# Side-chain swaps in an antibody Fv against ribonuclease VapC

The target was VapC from Actinomycetota, a ribonuclease of a family known from bacterial toxin-antitoxin systems. The site covered several helices and adjoining loops, mixing nonpolar and charged side chains.

Target sequence: MRLLVDTSVLIKWFHDAGESELAEARAIRDAHVRSELDAHVLDLAIYEVGNVLVRALKWTARDVGDQLDDLLEIVGPPLVMSKAWLREAAVLAERHALSFYDASWAATAAALRIPLVSADRRLLAAGLAETPSAVVDQLNLKIQ

Starting Fv: VH: QITLKESGPTLVKPTQTLTLTCTVSGFSVKKMPLHWIRQPPGKALEWLGVIWIKGNKDYNAAFMSRLTITKDNSKNQVVLTMNNMDPVDTATYYCARLDLMIFSLAYWGQGTLVTVSS VL: DIQMTQSPSSLSASVGDRVTITCKASQDVSNALAWYQQKPGKAPKLLIYDADSLETGVPDRFSGSGYGTDFTFTISSLQPEDIATYFCQQSESLPPTFGQGTKLEIK

Modelled complex:
Amino acid sequence: MRLLVDTSVLIKWFHDAGESELAEARAIRDAHVRSELDAHVLDLAIYEVGNVLVRALKWTARDVGDQLDDLLEIVGPPLVMSKAWLREAAVLAERHALSFYDASWAATAAALRIPLVSADRRLLAAGLAETPSAVVDQLNLKIQ
Amino acid sequence: QITLKESGPTLVKPTQTLTLTCTVSGFSVKKMPLHWIRQPPGKALEWLGVIWIKGNKDYNAAFMSRLTITKDNSKNQVVLTMNNMDPVDTATYYCARLDLMIFSLAYWGQGTLVTVSS
Amino acid sequence: DIQMTQSPSSLSASVGDRVTITCKASQDVSNALAWYQQKPGKAPKLLIYDADSLETGVPDRFSGSGYGTDFTFTISSLQPEDIATYFCQQSESLPPTFGQGTKLEIK
């Protein structure tokens, strides 16, 4: 089972902000680590995670670097969008009134014909993503 | 469920020091920054400052000479201390935190009105 | 500091009316602009983030638009429960700053 995992879920893998679906997001990470599913990310995720750590949390440069290294070790090489995927992202952004960043996630998932797992309110409202809870239920993943 | 609650005195005399405590649940102040904001009656909200996860602070320049924000990770509390209170400091004081993904103050305490008068 | 100027300062409208409130930043804040609702004696409630995106549980009669310095908040069909003060907030730079608010009343 292949999944695209966006930044809103990736943050929950290493940070507890007390927000919902922490256990579900971590069940997805753990299933990926155990090779029970194959989680993918866009290269955009690296920049978005870095920005959260710097701007919202004010982590030190060393801690940001270490966390990004750990993320890349877990997920492996991120996906890079093709010209065709970028054009589809523009179409989805216009159709659903999404940012180009959000639309890039949706376009990539559509091109690969895989689910996008997200906690992003705009992607969920557009019907372009599944919640971590829905994925855990659909795949019957073990929650710690 | 994420909750924040301000507590402390509701009446302070001019020149006295105000101490307010924000007690949180559903998350840890060890892992999340906390903001203080106040609102004078009938006026705009004023951001006072933030305490970051490592305990370093940023203060609004207008208040920094008399403002101190500290925290106690074990009690899950953040404390606002404001020296030399004046009647113009009469306001409702709020603690609040960001939602990390939308970069907006989404979680607020109910606020506490502090009146400064003799 | 980035100054946020709201207009109007107060507004009276009938149920079902379209209501529009504007917010102008003294410097470019890109889309780092939020709209809040505050009812008397209550904490602010986030309605709109990133200038145009609805917070969870916020009715779709509320909307926002704008980028840079000029922002608009709209209630498409005013309801009785919408009596409140509304204000914008920029989060582009520290200190975050707030508009002075618009008091909305029902005729």

All structures and binding effects described here were computed, and none were measured. Antibody residues carry a VH or VL label and are numbered sequentially along each chain; unlabelled residues belong to VapC. Each step was compared with the parent sequence, the best design up to that point.

## Step 1: VH M32F + VL E92Q

VH M32 rested against A17, and VL E92 made a backbone hydrogen bond to R55. The swapped form was predicted to perform far worse than the parent sequence and was dropped. No reliable binding geometry emerged, so neither swap could be singled out.

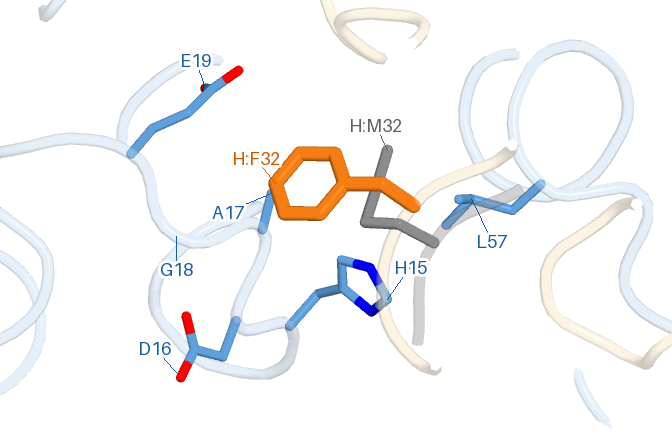
VH M32F overlaid on the earlier pose near A17 and L57, with the old side chain gray, the new one orange and target residues blue. Each close-up shows one of several predicted models, with close polar atoms joined by dashes; the discussion ignores those that don't recur across predictions.

## Step 2: VH M101S + VL Y49Q

VH M101 lay against helical T7 and S8, while framework residue VL Y49 grazed R121 and R122. The pair weakened predicted binding and was discarded. Neither new residue kept a steady contact, although VH K31 now met D16. Serine was probably too short to reach the helix, but either swap may have contributed.

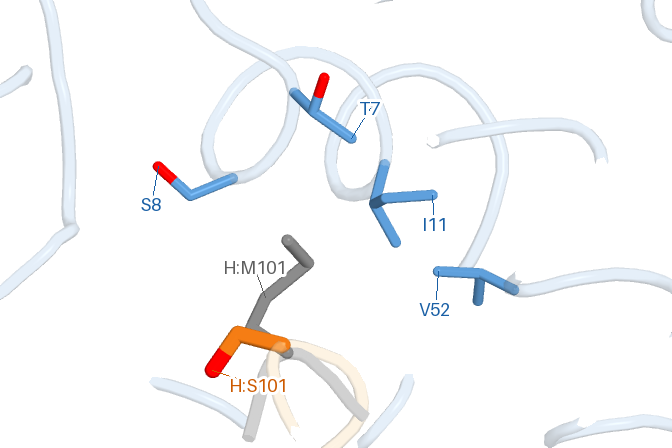
VH M101S beside T7, S8, I11 and V52.

## Step 3: VH K31H + VH P33N

In CDR-H1, VH K31 made a backbone hydrogen bond to H15, and VH P33 sat against L57. These swaps amounted to a large downgrade in modelled binding and were not kept. The complex could not be placed with confidence. Polar asparagine may have suited leucine poorly, or the loop may have needed proline's rigidity.

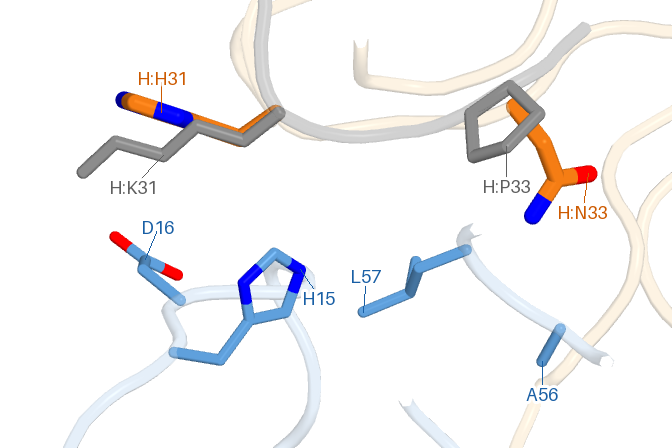
VH K31H + VH P33N overlaid on the earlier pose near H15, D16, A56 and L57.

## Step 4: VH G26Y

VH G26 only brushed G18. With tyrosine there, predicted affinity fell sharply, and the parent sequence stood. No dependable pose remained. Such a marginal contact hardly explained the loss, but glycine permits backbone shapes that tyrosine may have strained.

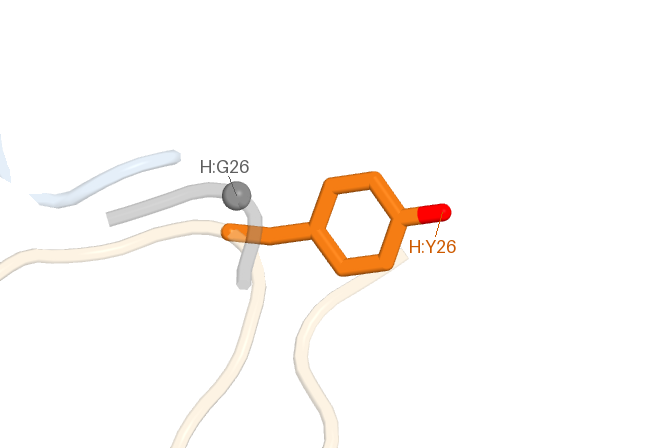
VH G26Y, with no target residue close enough to draw.

## Step 5: VH Y107H

VH Y107, at the end of CDR-H3, lightly touched E19. After the swap, the Fv was expected to bind about as well as before, and tyrosine was retained. Histidine made no lasting target contact, suggesting that this position contributed little directly.

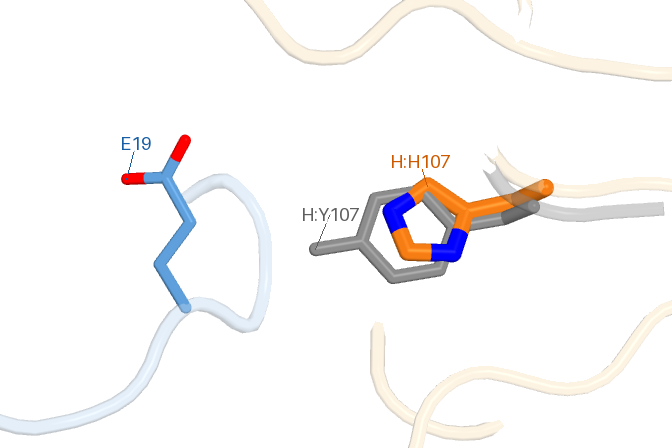
VH Y107H near E19.

## Step 6: VH P33D + VH D99E

VH P33 contacted L57, while VH D99 formed a salt bridge with R121 close to the like-charged E19. This form performed far worse than the parent sequence in the prediction and was set aside. Its placement was uncertain. A charge beside leucine, or a longer acid near E19, could have been responsible.

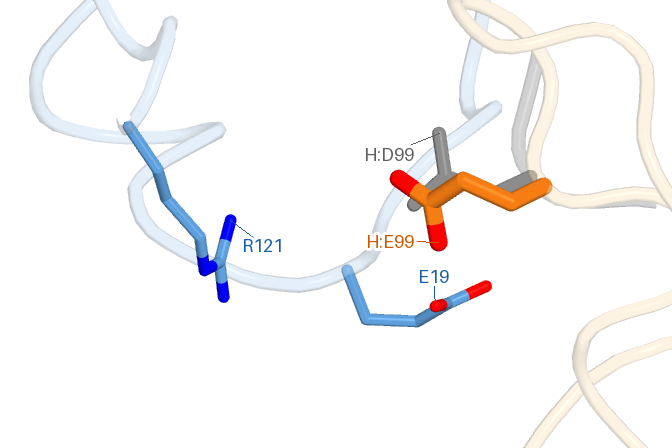
VH D99E with E19 and R121.

## Step 7: VH K31H + VL S91E

VH K31 had its backbone hydrogen bond to H15, and VL S91 skimmed R55. The swaps left computed binding essentially unchanged and were not adopted. VH H31 preserved the bond to H15, and VL E91 made a backbone hydrogen bond to R55. Tolerance of histidine here pointed toward VH P33N as the likelier problem in step 3.

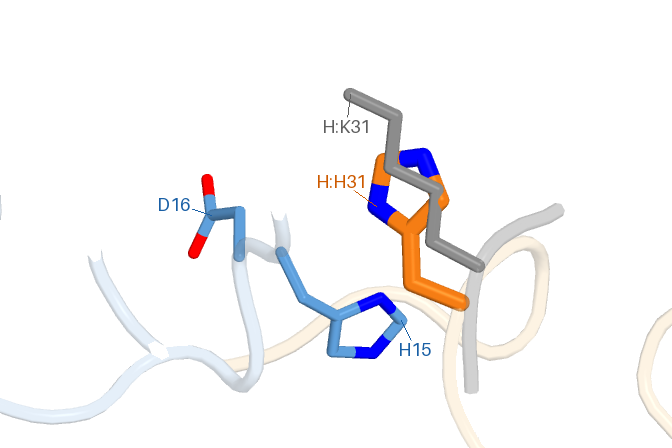
VH K31H beside H15 and D16.

## Step 8: VH D58N

VH D58, in CDR-H2, formed a salt bridge with the target's K58. Asparagine was a major downgrade to predicted binding and was rejected. The model settled on no trustworthy arrangement. Because asparagine nearly matches aspartate in size, the missing negative charge was the likely cause.

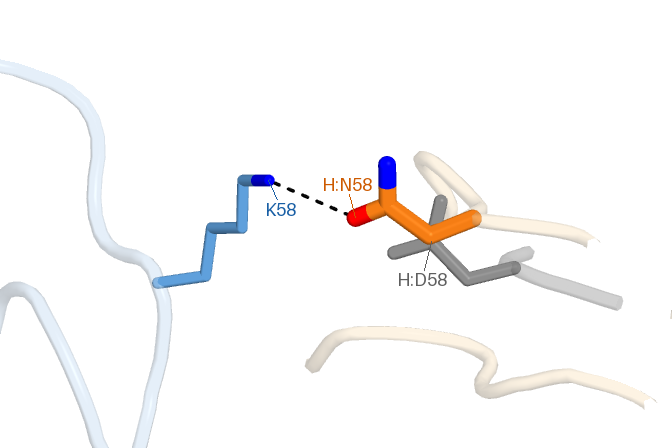
VH D58N beside the target's K58.

## Step 9: VH K31Q + VH F103M

VH K31 bonded to H15, while VH F103 in CDR-H3 covered helical N51, V52, R55 and A56. With both swaps made, predicted affinity climbed, and this became the parent sequence.

VH Q31 kept the backbone hydrogen bond and also nestled against H15. VH M103 touched only V52 and A56, and VH M101 lost T7. A closer fit at H15, or flexible methionine sitting more comfortably on the helix, may have outweighed the lost contacts. The two effects were not separated.

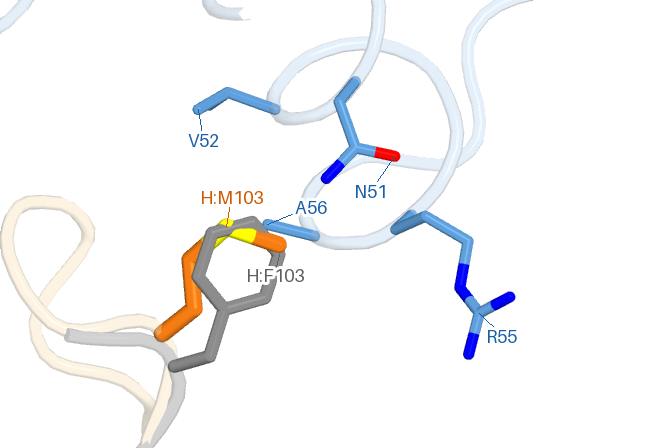
VH F103M with N51, V52, R55 and A56.

## Step 10: VH W52D + VL E55D

VH W52 leaned on L57 and K58, and VL E55 formed a salt bridge with R121. The Fv ended up binding worse in the model, so both swaps were dropped. VH D52 kept K58 but lost L57, and VL D55 scarcely reached R121, although VH L100 gained contact with V52. Reduced nonpolar coverage and a shorter acidic side chain were both plausible costs.

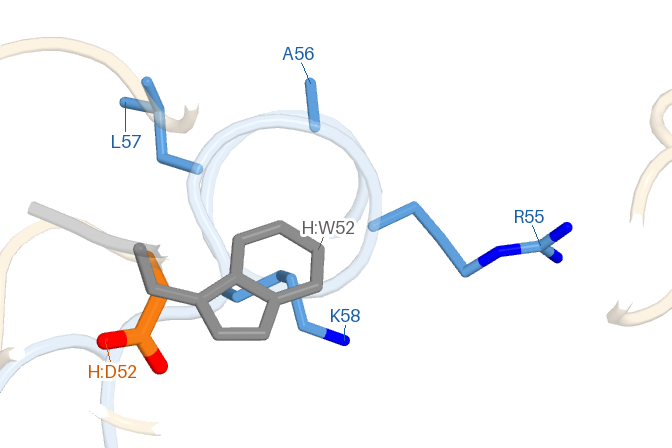
VH W52D near R55, A56, L57 and K58.

## Step 11: VH F27Y + VH M101Y

VH F27 grazed A17 and G18, and VH M101 now rested only on S8. The double-tyrosine form was predicted to outperform the parent sequence and replaced it.

VH Y27 settled against A17. VH Y101 spanned T7, S8, I11 and D120 and hydrogen-bonded to D120, while neighbouring VH L100 gained I11, H15 and V52. A broad ring with a polar tip appeared well suited to this mixed surface, though this step alone could not apportion credit.

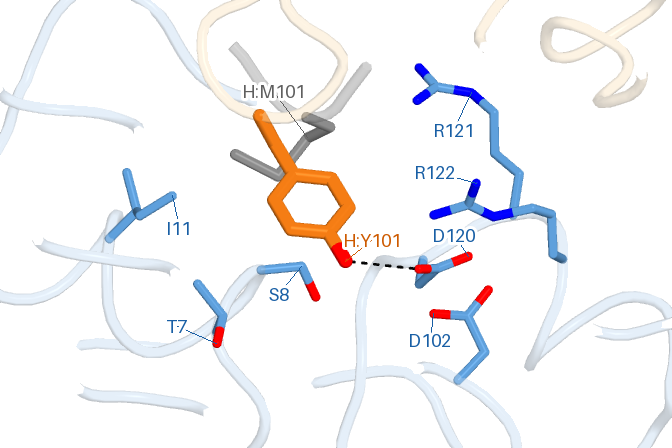
VH M101Y among T7, S8, I11 and D120.

## Step 12: VH Y101M

This swap restored methionine where VH Y101 had stretched from T7, S8 and I11 to D120. It weakened modelled binding, so tyrosine stayed. Methionine touched S8 and I11 but lost T7 and D120, and VH L100 lost I11. New contacts with R121 from VH D99, VH I102 and VL Y49 apparently did not compensate. The single swap isolated a benefit from tyrosine, probably owed to its wider coverage and hydrogen bond.

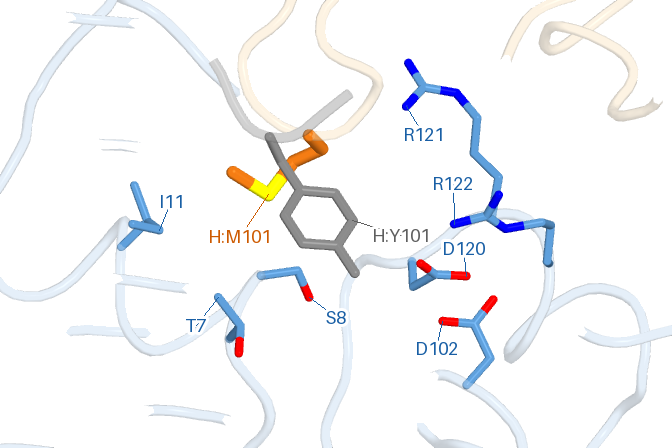
VH Y101M among T7, S8, I11, D120 and R121.

## Step 13: VH R97Y

VH R97, at the base of CDR-H3, hydrogen-bonded to the backbone of A17. Tyrosine was a severe downgrade to computed binding and was not retained. No convincing complex was obtained. The ring probably could not reproduce arginine's reach and positive charge beside this acidic target loop.

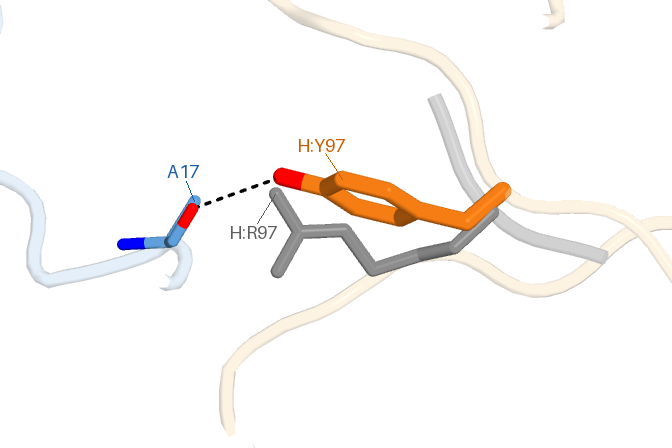
VH R97Y near A17.

## Step 14: VH Q31G + VH L98S

VH Q31 lay against H15 and made a backbone hydrogen bond to it, while VH L98 contacted A56. With these swaps, expected affinity dropped steeply, and the parent sequence remained. The binding geometry was unresolved. Trimming both side chains may have removed useful packing, and glycine may also have loosened CDR-H1.

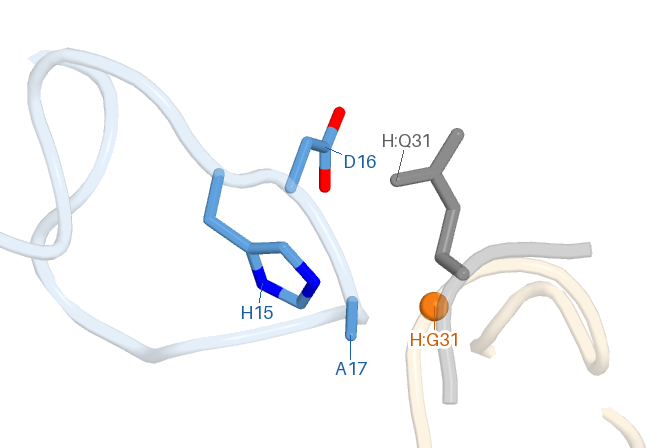
VH Q31G overlaid on the earlier pose near H15, D16 and A17.

## Step 15: VH P33A + VL S53W

VH P33 sat against L57, and VL S53 touched and hydrogen-bonded to R122. The resulting Fv was predicted to bind far worse and was discarded. It had no reliable pose to inspect. Alanine may have relaxed the loop, or bulky tryptophan may have crowded R122.

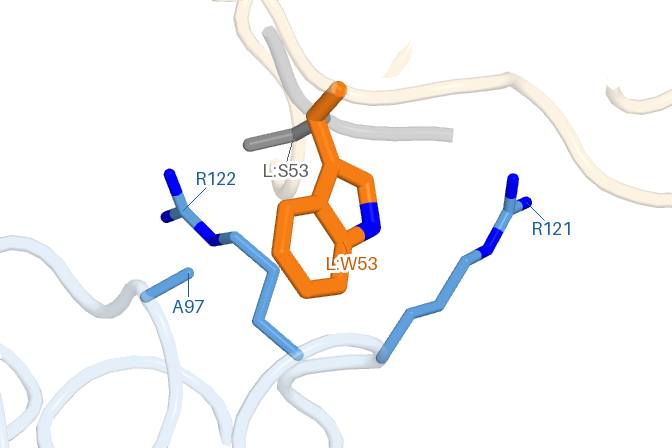
VL S53W near A97, R121 and R122.

## Step 16: VH Y27F

VH Y27 rested against A17, and this swap removed its hydroxyl, restoring the starting residue. The phenylalanine form performed better than the parent sequence in the prediction and was kept.

VH F27 only brushed A17 and G18, so target contacts did not explain the gain. The result did indicate that VH M101Y had carried step 11 despite its partner. A successful pair can hide an unfavorable swap.

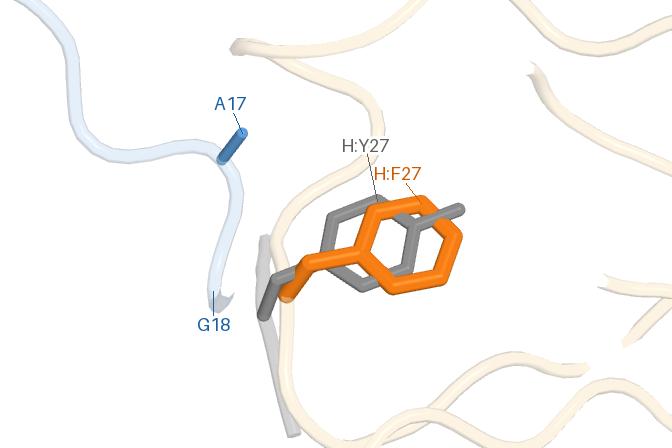
VH Y27F beside A17 and G18.

## The best design: VH K31Q + VH M101Y + VH F103M

Final Fv: VH: QITLKESGPTLVKPTQTLTLTCTVSGFSVKQMPLHWIRQPPGKALEWLGVIWIKGNKDYNAAFMSRLTITKDNSKNQVVLTMNNMDPVDTATYYCARLDLYIMSLAYWGQGTLVTVSS VL: DIQMTQSPSSLSASVGDRVTITCKASQDVSNALAWYQQKPGKAPKLLIYDADSLETGVPDRFSGSGYGTDFTFTISSLQPEDIATYFCQQSESLPPTFGQGTKLEIK

This design was predicted to bind far better than the starting Fv, and its interface was modelled with confidence.

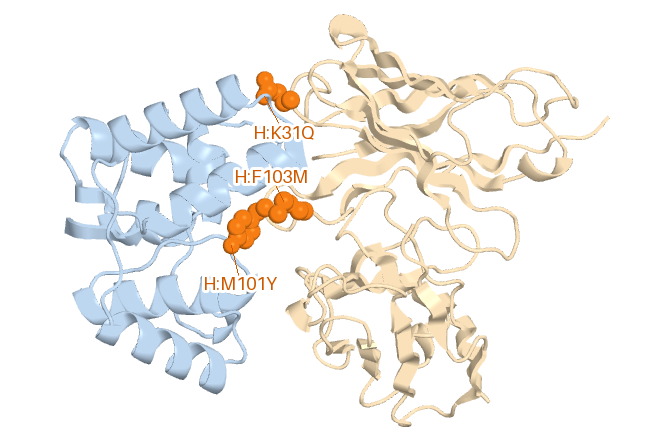
The whole final complex, with VapC pale blue, the Fv pale orange and side chains that differ from the start as orange spheres.

## What VapC wanted from a binder

The predictions favored a largely nonpolar CDR-H3 surface against the helices, with VH L98, VH L100 and VH M103 covering I11, V52, A56 and L57. The clearest preference was tyrosine at VH 101, whose ring lay along a helix and whose hydroxyl could reach D120. Glutamine at VH 31, beside H15, and methionine at VH 103 were supported only as a pair.

Around that core, the models favored complementary charges: an acid at VH 58 for K58, and arginine at VH 97 for E19 and the A17 backbone. The final model also paired VH K54 with D63 and VL D50 with R122, though neither was varied.

The predictions argued against neutralizing VH D58 or placing tyrosine at VH 26, VH 27 or VH 97. Less certainly, because the evidence came from paired swaps, they favored keeping VH M32, VH P33 and VH W52 around L57, retaining a small hydrogen-bonding residue at VL 53, and avoiding serine in place of the larger CDR-H3 side chains.